# Fitting a minibinder to a greasy patch with a charged rim

How do you cover a greasy patch of protein without stranding the charges around it? That is the problem posed by this site on an SCP2 domain-containing protein from Actinomycetota. Its mostly helical surface offers methionine, leucine, valine, alanine and glycine, bordered by acidic side chains that need water or a polar partner.

Here is the target: MTDARVAYVDAEPNGLAAMVGGLIEANLLRHPRRLQLLRPAVIDLVALDADVAVSLSFDRQQVRVANGIANGRADVRVTTDSLSLVELAGAPLRLGLPDVLHPEGRLVARKVLAREIRIEGLLRHPLKLSRVTRLLSVV

And here is our starting minibinder, 69 residues long: QEEIIEIIFDPFEKGLEKGSKKDVKFFLVAFKKFYKKNKGKLSPELKKKFERFLEILEEIREEEKARRQ

Co-folded model of the target and the binder:
Amino acid sequence: MTDARVAYVDAEPNGLAAMVGGLIEANLLRHPRRLQLLRPAVIDLVALDADVAVSLSFDRQQVRVANGIANGRADVRVTTDSLSLVELAGAPLRLGLPDVLHPEGRLVARKVLAREIRIEGLLRHPLKLSRVTRLLSVV
Amino acid sequence: QEEIIEIIFDPFEKGLEKGSKKDVKFFLVAFKKFYKKNKGKLSPELKKKFERFLEILEEIREEEKARRQ
Repeated sequence: MTDARVAYVDAEPNGLAAMVGGLIEANLLRHPRRLQLLRPAVIDLVALDADVAVSLSFDRQQVRVANGIANGRADVRVTTDSLSLVELAGAPLRLGLPDVLHPEGRLVARKVLAREIRIEGLLRHPLKLSRVTRLLSVV
Repeated sequence: QEEIIEIIFDPFEKGLEKGSKKDVKFFLVAFKKFYKKNKGKLSPELKKKFERFLEILEEIREEEKARRQ
């Protein structure tokens, strides 16, 4: 199967777009069952310390990665620092949530509770958040 | 820890091929903080690989800084 599952909207993807797109592509190759997680959703990721943002537009076939936040309202927006985004990608997950039985999962969970990782739309779209978190996780 | 570092290198290389200045800013900020926090957990080989990666990113940033002046 050689179908591209990640498409970049911009000719020059920013660093966050390149990382996120590459992670999803690699994760889908390593974990083909994650193709089931491709469901309609619009997710913004904002890295405040690096002054960069991306929008992820999912459908059942692919994800489109765009520089900047979505033009319309995203279903979920994660706003945090760049280190926290890397930590989230490496954190062990349980049901798409940080696994607090591990130190890395506890760290991410603590940051969410302390609002160091801000998640708009968490209560309205928990399944969309869960799916994108699992698509981004290297674990 | 090795898996995270290896996976991160691919997106960086793709960004460099496209000539994007913003790839350097995100990667440098993220990886400096990550290395500082996790340095003691990395093997000597991974430390060297990570340090070379950070050196390359710093060189690119210095080139970008010089270009703007």

Every structure we discuss is a computer model, and every effect on binding is predicted from such models rather than measured.

At the outset, the binder's second helix makes most of the contacts. Its Phe26 sits among target residues including Leu16, Met19 and Val52, and its Phe34 covers the target's Leu83 and Val86. Binder Lys33 and Lys37 form salt bridges with target Asp49 and Glu87, respectively. Each step applies mutations to the best design so far, which we call the template.

## Step 1: D23F/A30M/K37P

With D23F/A30M/K37P, predicted binding is weaker, so we keep the starting template. The variant has no reliable pose to inspect. Proline cannot reproduce the salt bridge to target Glu87 and may distort the helix, but either of the other mutations could contribute.

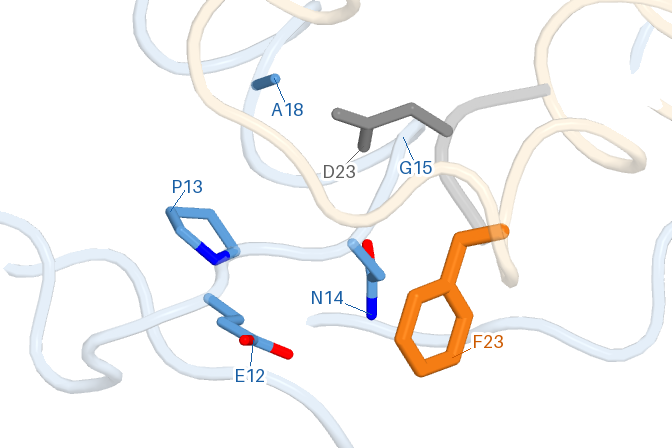
D23F laid onto the earlier pose near target Pro13, Asn14 and Gly15, with the old side chain gray, the new one orange and the target blue. Dashes in these pictures mark polar contacts in a single prediction; the text counts only contacts that most of the models share.

## Step 2: D23R/V29I/F34M

D23R/V29I/F34M is predicted to bind about as well as the template, which stays. Binder Arg23 hydrogen-bonds to the backbone of target Pro13, binder Ile29 reaches target Ala50, and methionine keeps both partners of the phenylalanine it replaces. Lost packing elsewhere, against target Met19 and Ser82, may offset the gains.

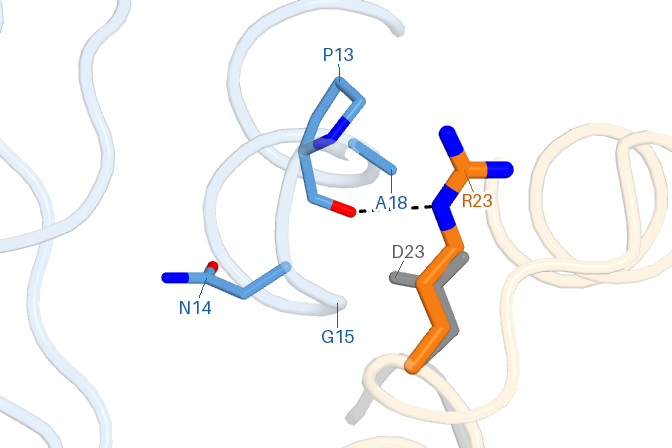
D23R beside target Pro13, Asn14, Gly15 and Ala18.

## Step 3: I4M/K33Y/F34D

I4M/K33Y/F34D is expected to reduce affinity, and we drop it. Its placement is uncertain, so we reason from chemistry: tyrosine removes the charge that pairs with target Asp49, while aspartate brings a charge toward the target's nonpolar Leu83 and Val86.

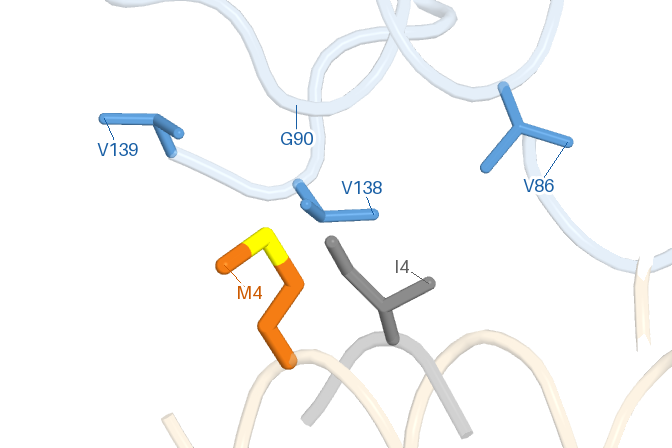
I4M with target Val86, Gly90, Val138 and Val139.

## Step 4: G19A/S20A

G19A/S20A leaves predicted binding essentially unchanged, and the template stands. In this binder loop, Ala19 begins to graze the target around Pro13, while position 20 gives up its faint contact with target Glu12 and Pro13. It looks like an even trade.

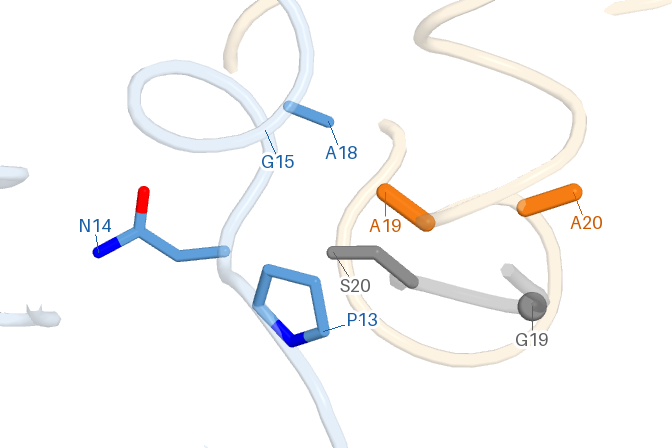
G19A/S20A near target Pro13, Asn14, Gly15 and Ala18, with the old binder laid onto the new pose.

## Step 5: K18R

K18R is expected to make little difference to affinity and is not retained. The binder's lysine only brushes target Pro13, whereas arginine lies against target Tyr8 and forms a salt bridge with target Glu25. The cost of desolvating those charges may cancel the benefit.

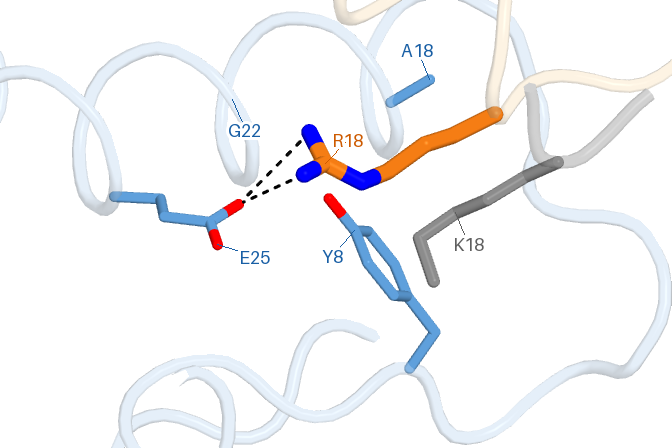
K18R near target Tyr8 and Glu25, with the old binder laid onto the new pose.

## Step 6: K18H/K33R

The K18H/K33R variant is predicted to bind more weakly and is set aside. Arginine keeps the positive charge that faces target Asp49, but changes its shape and reach. Without a dependable pose, we cannot tell whether that or the histidine is responsible.

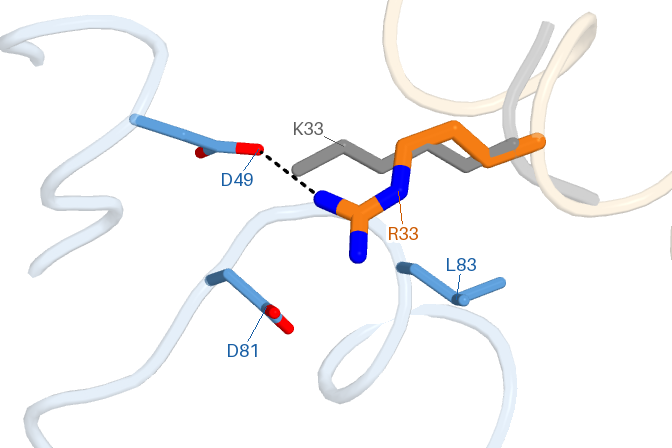
K33R with target Asp49, Asp81 and Leu83.

## Step 7: P11I/K18R

P11I/K18R is predicted to bind more tightly and becomes the template. Where the binder's proline skims target Gly22, isoleucine rests on target Met19 and Leu23. Binder Arg18 again engages target Tyr8 and Glu25, now with a hydrogen bond to the tyrosine. Since K18R alone is neutral, P11I probably makes the difference, perhaps by adding hydrophobic contact and regularizing the first helix.

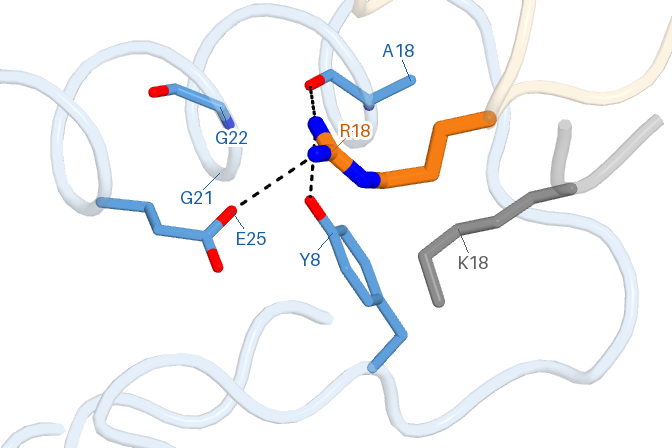
K18R near target Tyr8, Ala18 and Glu25, with the old binder laid onto the new pose.

## Step 8: I4E/K33N

I4E/K33N is expected to be a weaker binder, so the template holds. Binder Asn33 still touches target Leu83, but the salt bridge to target Asp49 is gone. Meanwhile, binder Glu4 puts a charge against target Val138. Either change could be costly.

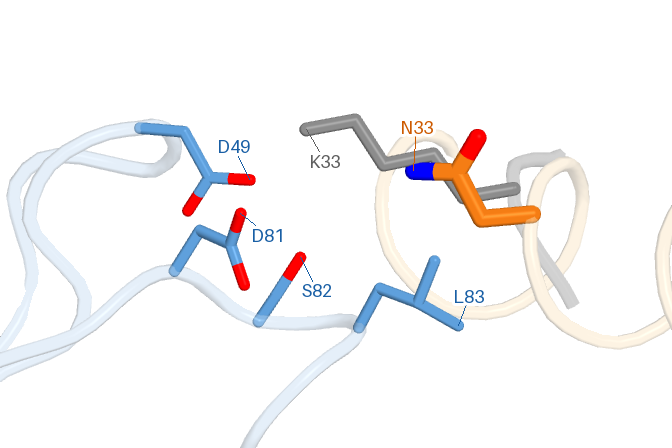
K33N with target Asp49, Asp81, Ser82 and Leu83.

## Step 9: K25F/F34L

For K25F/F34L, predicted binding is much weaker, and neither mutation is kept. In the template, binder Lys25 pairs with target Asp51 and binder Phe34 leans on target Val86. The mutations remove that charge and that ring, but no trustworthy pose emerges to show the consequences.

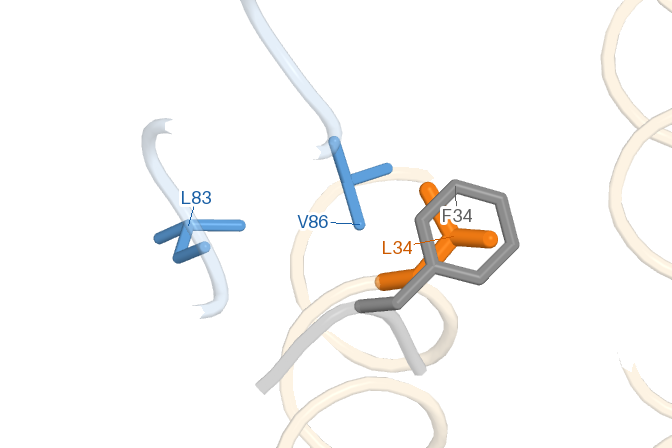
F34L beside target Leu83 and Val86.

## Step 10: F27L/V29I

F27L/V29I is expected to enhance affinity, and we carry both forward. Binder position 27 switches from target Gly15 to Met19, while binder Ile29 adds target Ala50. The binder's Phe26 also regains target Ala47, a contact lost in step 7. Closer nonpolar packing may outweigh the loss of hydrogen bonds to target Tyr8 and Gly15.

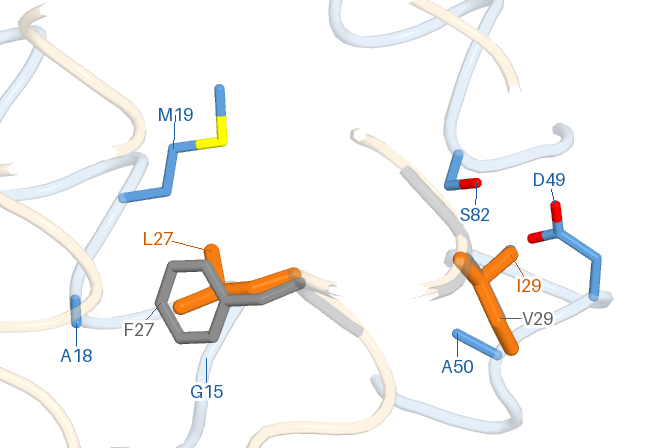
F27L/V29I with target Gly15, Met19, Asp49 and Ala50.

## Step 11: I8V/R18L

I8V/R18L is predicted to bind worse and is discarded. The binder's shorter Val8 nearly loses touch with target Val86. Its Leu18, like the arginine in this template, only grazes the target, and it offers no charge to complement target Glu25. We cannot separate the two effects.

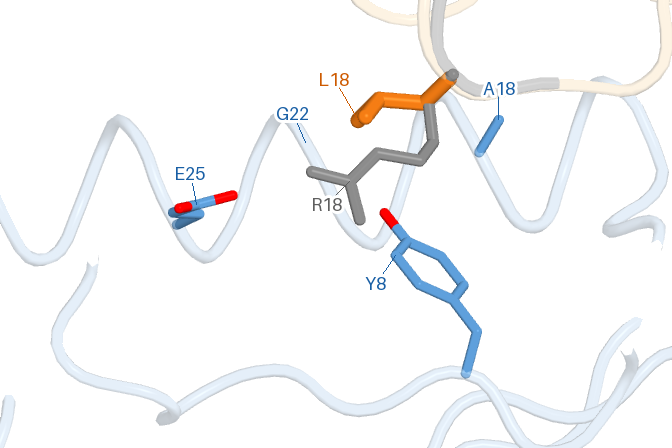
R18L with target Tyr8, Ala18, Gly22 and Glu25.

## Step 12: I11L/K25E

With I11L/K25E, predicted binding holds level, and we stay with the template. Binder Leu11 covers target Met19 and Leu23 as isoleucine does, suggesting that either shape fits. Binder Glu25 lets go of target Ala50 with no evident net penalty.

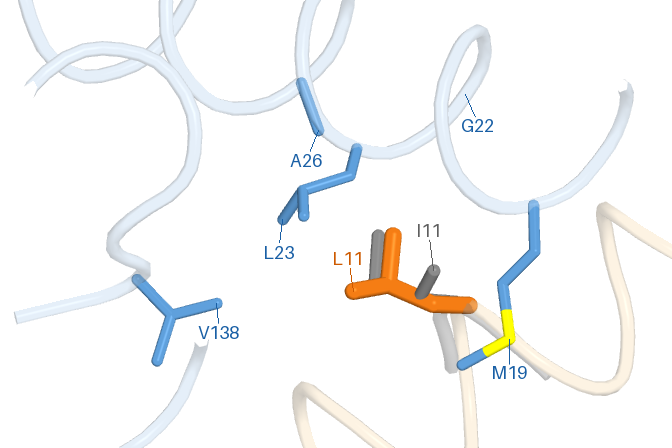
I11L among target Met19, Gly22, Leu23, Ala26 and Val138.

## Step 13: R18N

R18N is predicted to bind much like the template and is not adopted. Both side chains make only glancing contact around target Tyr8 and Pro13, so the binder's arginine appears dispensable here.

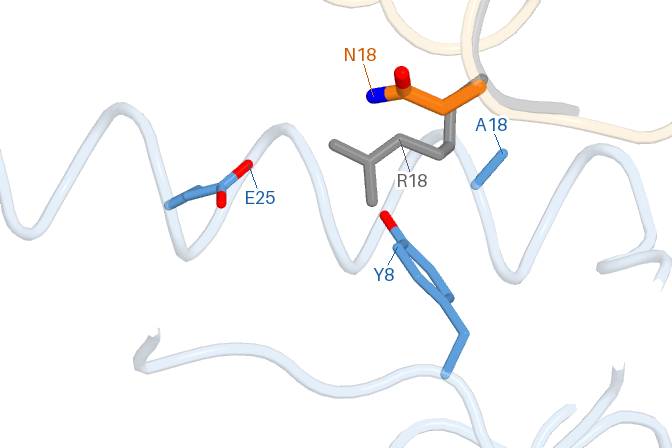
R18N with target Tyr8, Ala18 and Glu25.

## Step 14: L16F

After L16F, expected affinity is about the same, and the template is unchanged. Neither leucine nor phenylalanine makes lasting contact with the target, so the extra bulk presumably has nothing to grip.

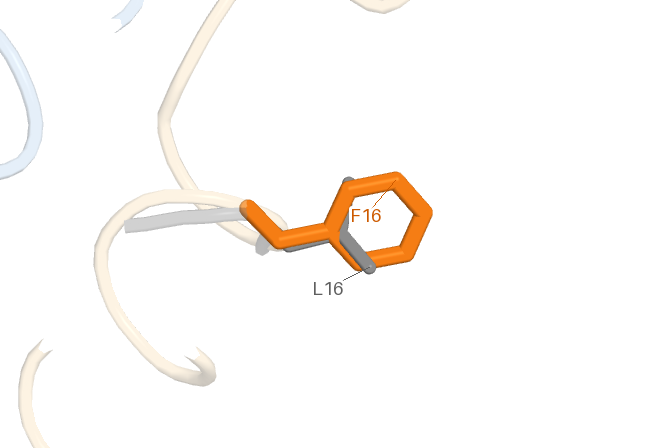
L16F, with no target residue close enough to draw.

## Step 15: F12I

F12I is predicted to bind more weakly, so phenylalanine stays. The binder's ring spans target Met19 and Val86, whereas isoleucine reaches only the methionine. Neighboring contacts shift too: some form, but binder Ile8 loses target Val86 and binder Ile11 loses target Met19. The ring may help seat the whole first helix.

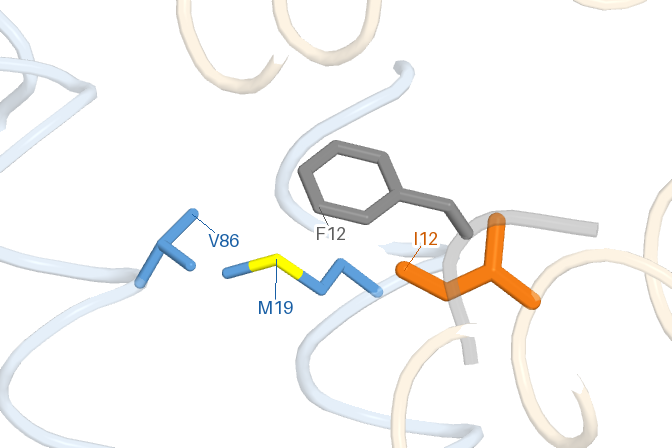
F12I with target Met19 and Val86.

## Step 16: F12L/F26I/K33M

F12L/F26I/K33M is expected to be a far weaker binder, and we leave it behind. It cannot be placed with confidence. It removes the binder's extensively packed Phe26 ring, its Phe12 ring and its salt bridge to target Asp49, so several losses may add up.

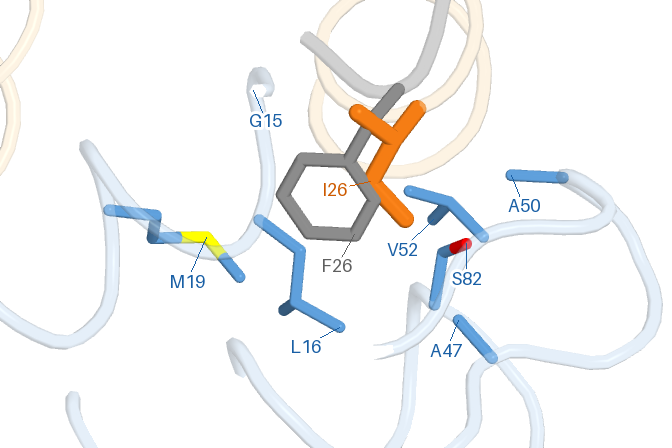
F26I among target Gly15, Leu16, Met19, Ala47, Ala50, Val52 and Ser82.

## Step 17: G15A

With G15A, predicted binding is stronger, giving us a new template. The binder's glycine hardly reaches target Ala18 and Met19, while alanine settles against both, although binder Leu27 loses that methionine. The added methyl group plausibly fills a small gap, and alanine also favors a helix more than glycine does.

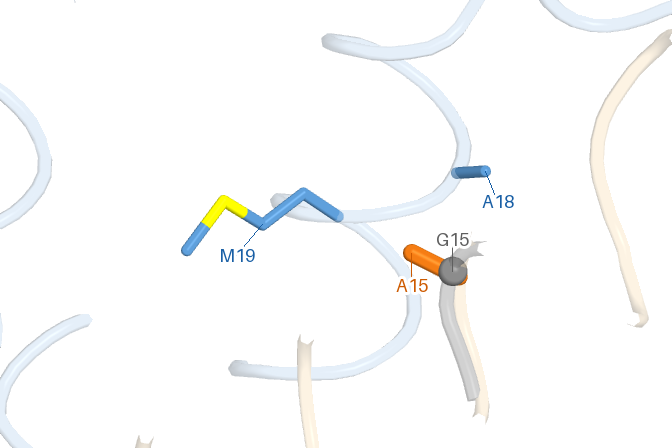
G15A beside target Ala18 and Met19.

## Step 18: R18D/I29L/F34L

R18D/I29L/F34L is predicted to bind far worse and goes no further. In this template, binder Arg18 lies against target Tyr8 and pairs with target Glu25. Aspartate does neither and may be repelled. Both leucines keep their predecessors' partners, yet binder Ile11 and Ala15 lose their packing with target Met19, suggesting a wider shift.

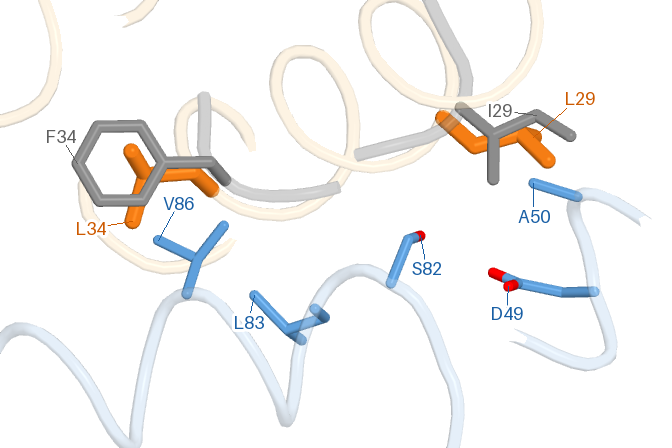
I29L/F34L with target Asp49, Ala50, Ser82, Leu83 and Val86.

## Step 19: I8L/G19A/I56E

I8L/G19A/I56E is predicted to bind better, and all three mutations enter the template. Binder Leu8 turns a light touch on target Val138 into firm packing. Binder Ala19 skims the target around Asn14, and binder Asp23 gains a backbone-to-backbone hydrogen bond with target Gly15. Position 56, in the binder's third helix, has no steady target contact before or after, and we cannot assign the gain to any one mutation.

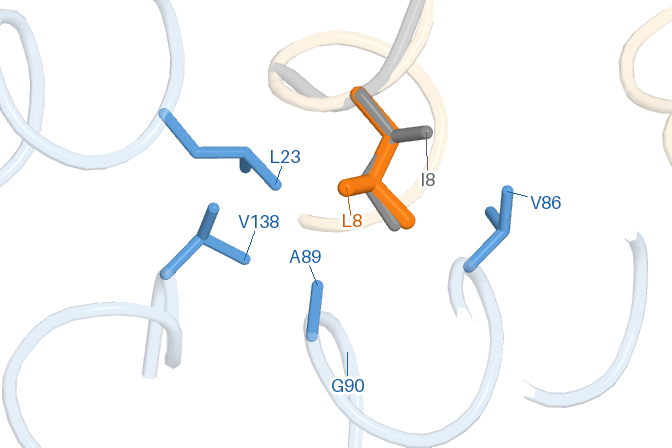
I8L among target Leu23, Val86, Ala89, Gly90 and Val138.

## The design with I8L/P11I/G15A/K18R/G19A/F27L/V29I/I56E

This last template is the best overall, and it is predicted to bind far more tightly than the starting design, with a confidently modelled interface.

Its sequence is: QEEIIEILFDIFEKALERASKKDVKFLLIAFKKFYKKNKGKLSPELKKKFERFLEELEEIREEEKARRQ

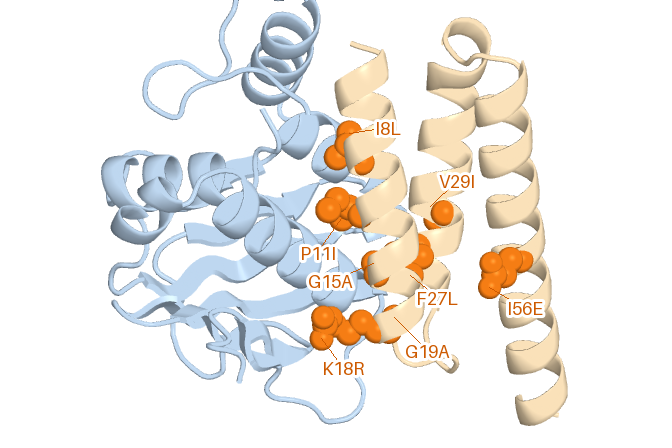
The whole final complex, with the target pale blue, the binder pale orange and side chains that differ from the start as orange spheres.

## What this target wants from a binder

The predictions favor nonpolar side chains from two helices gathered around target Met19. On the binder's first helix, that means isoleucine or leucine at 11, phenylalanine at 12 and alanine at 15, with single mutations supporting the last two. Binder Ile4, Ile7 and Leu8 extend the surface to target Val138.

On the second helix, the favored binder has Phe26 nestled among target Leu16, Met19 and Val52, with Leu27 and Ile29 helping as a pair. Its Phe34 covers target Val86. Methionine is tolerated there in one combination, whereas both variants with leucine are predicted to bind far worse, though each carries other mutations.

At the rim, the predictions favor keeping binder Lys33 and Lys37 opposite target Asp49 and Glu87. Every replacement comes with weaker predicted binding, although none is tested alone. Binder position 18 is more forgiving, with lysine and asparagine each comparable to arginine.

What should we avoid? The clearest warning is against trading the binder's Phe12 ring for a smaller branched side chain. More tentatively, the predictions disfavor shrinking binder residues 8 or 26, putting proline at 37, and placing acidic side chains at 4, 18 or 34, where they face greasy surface or the target's own negative charge.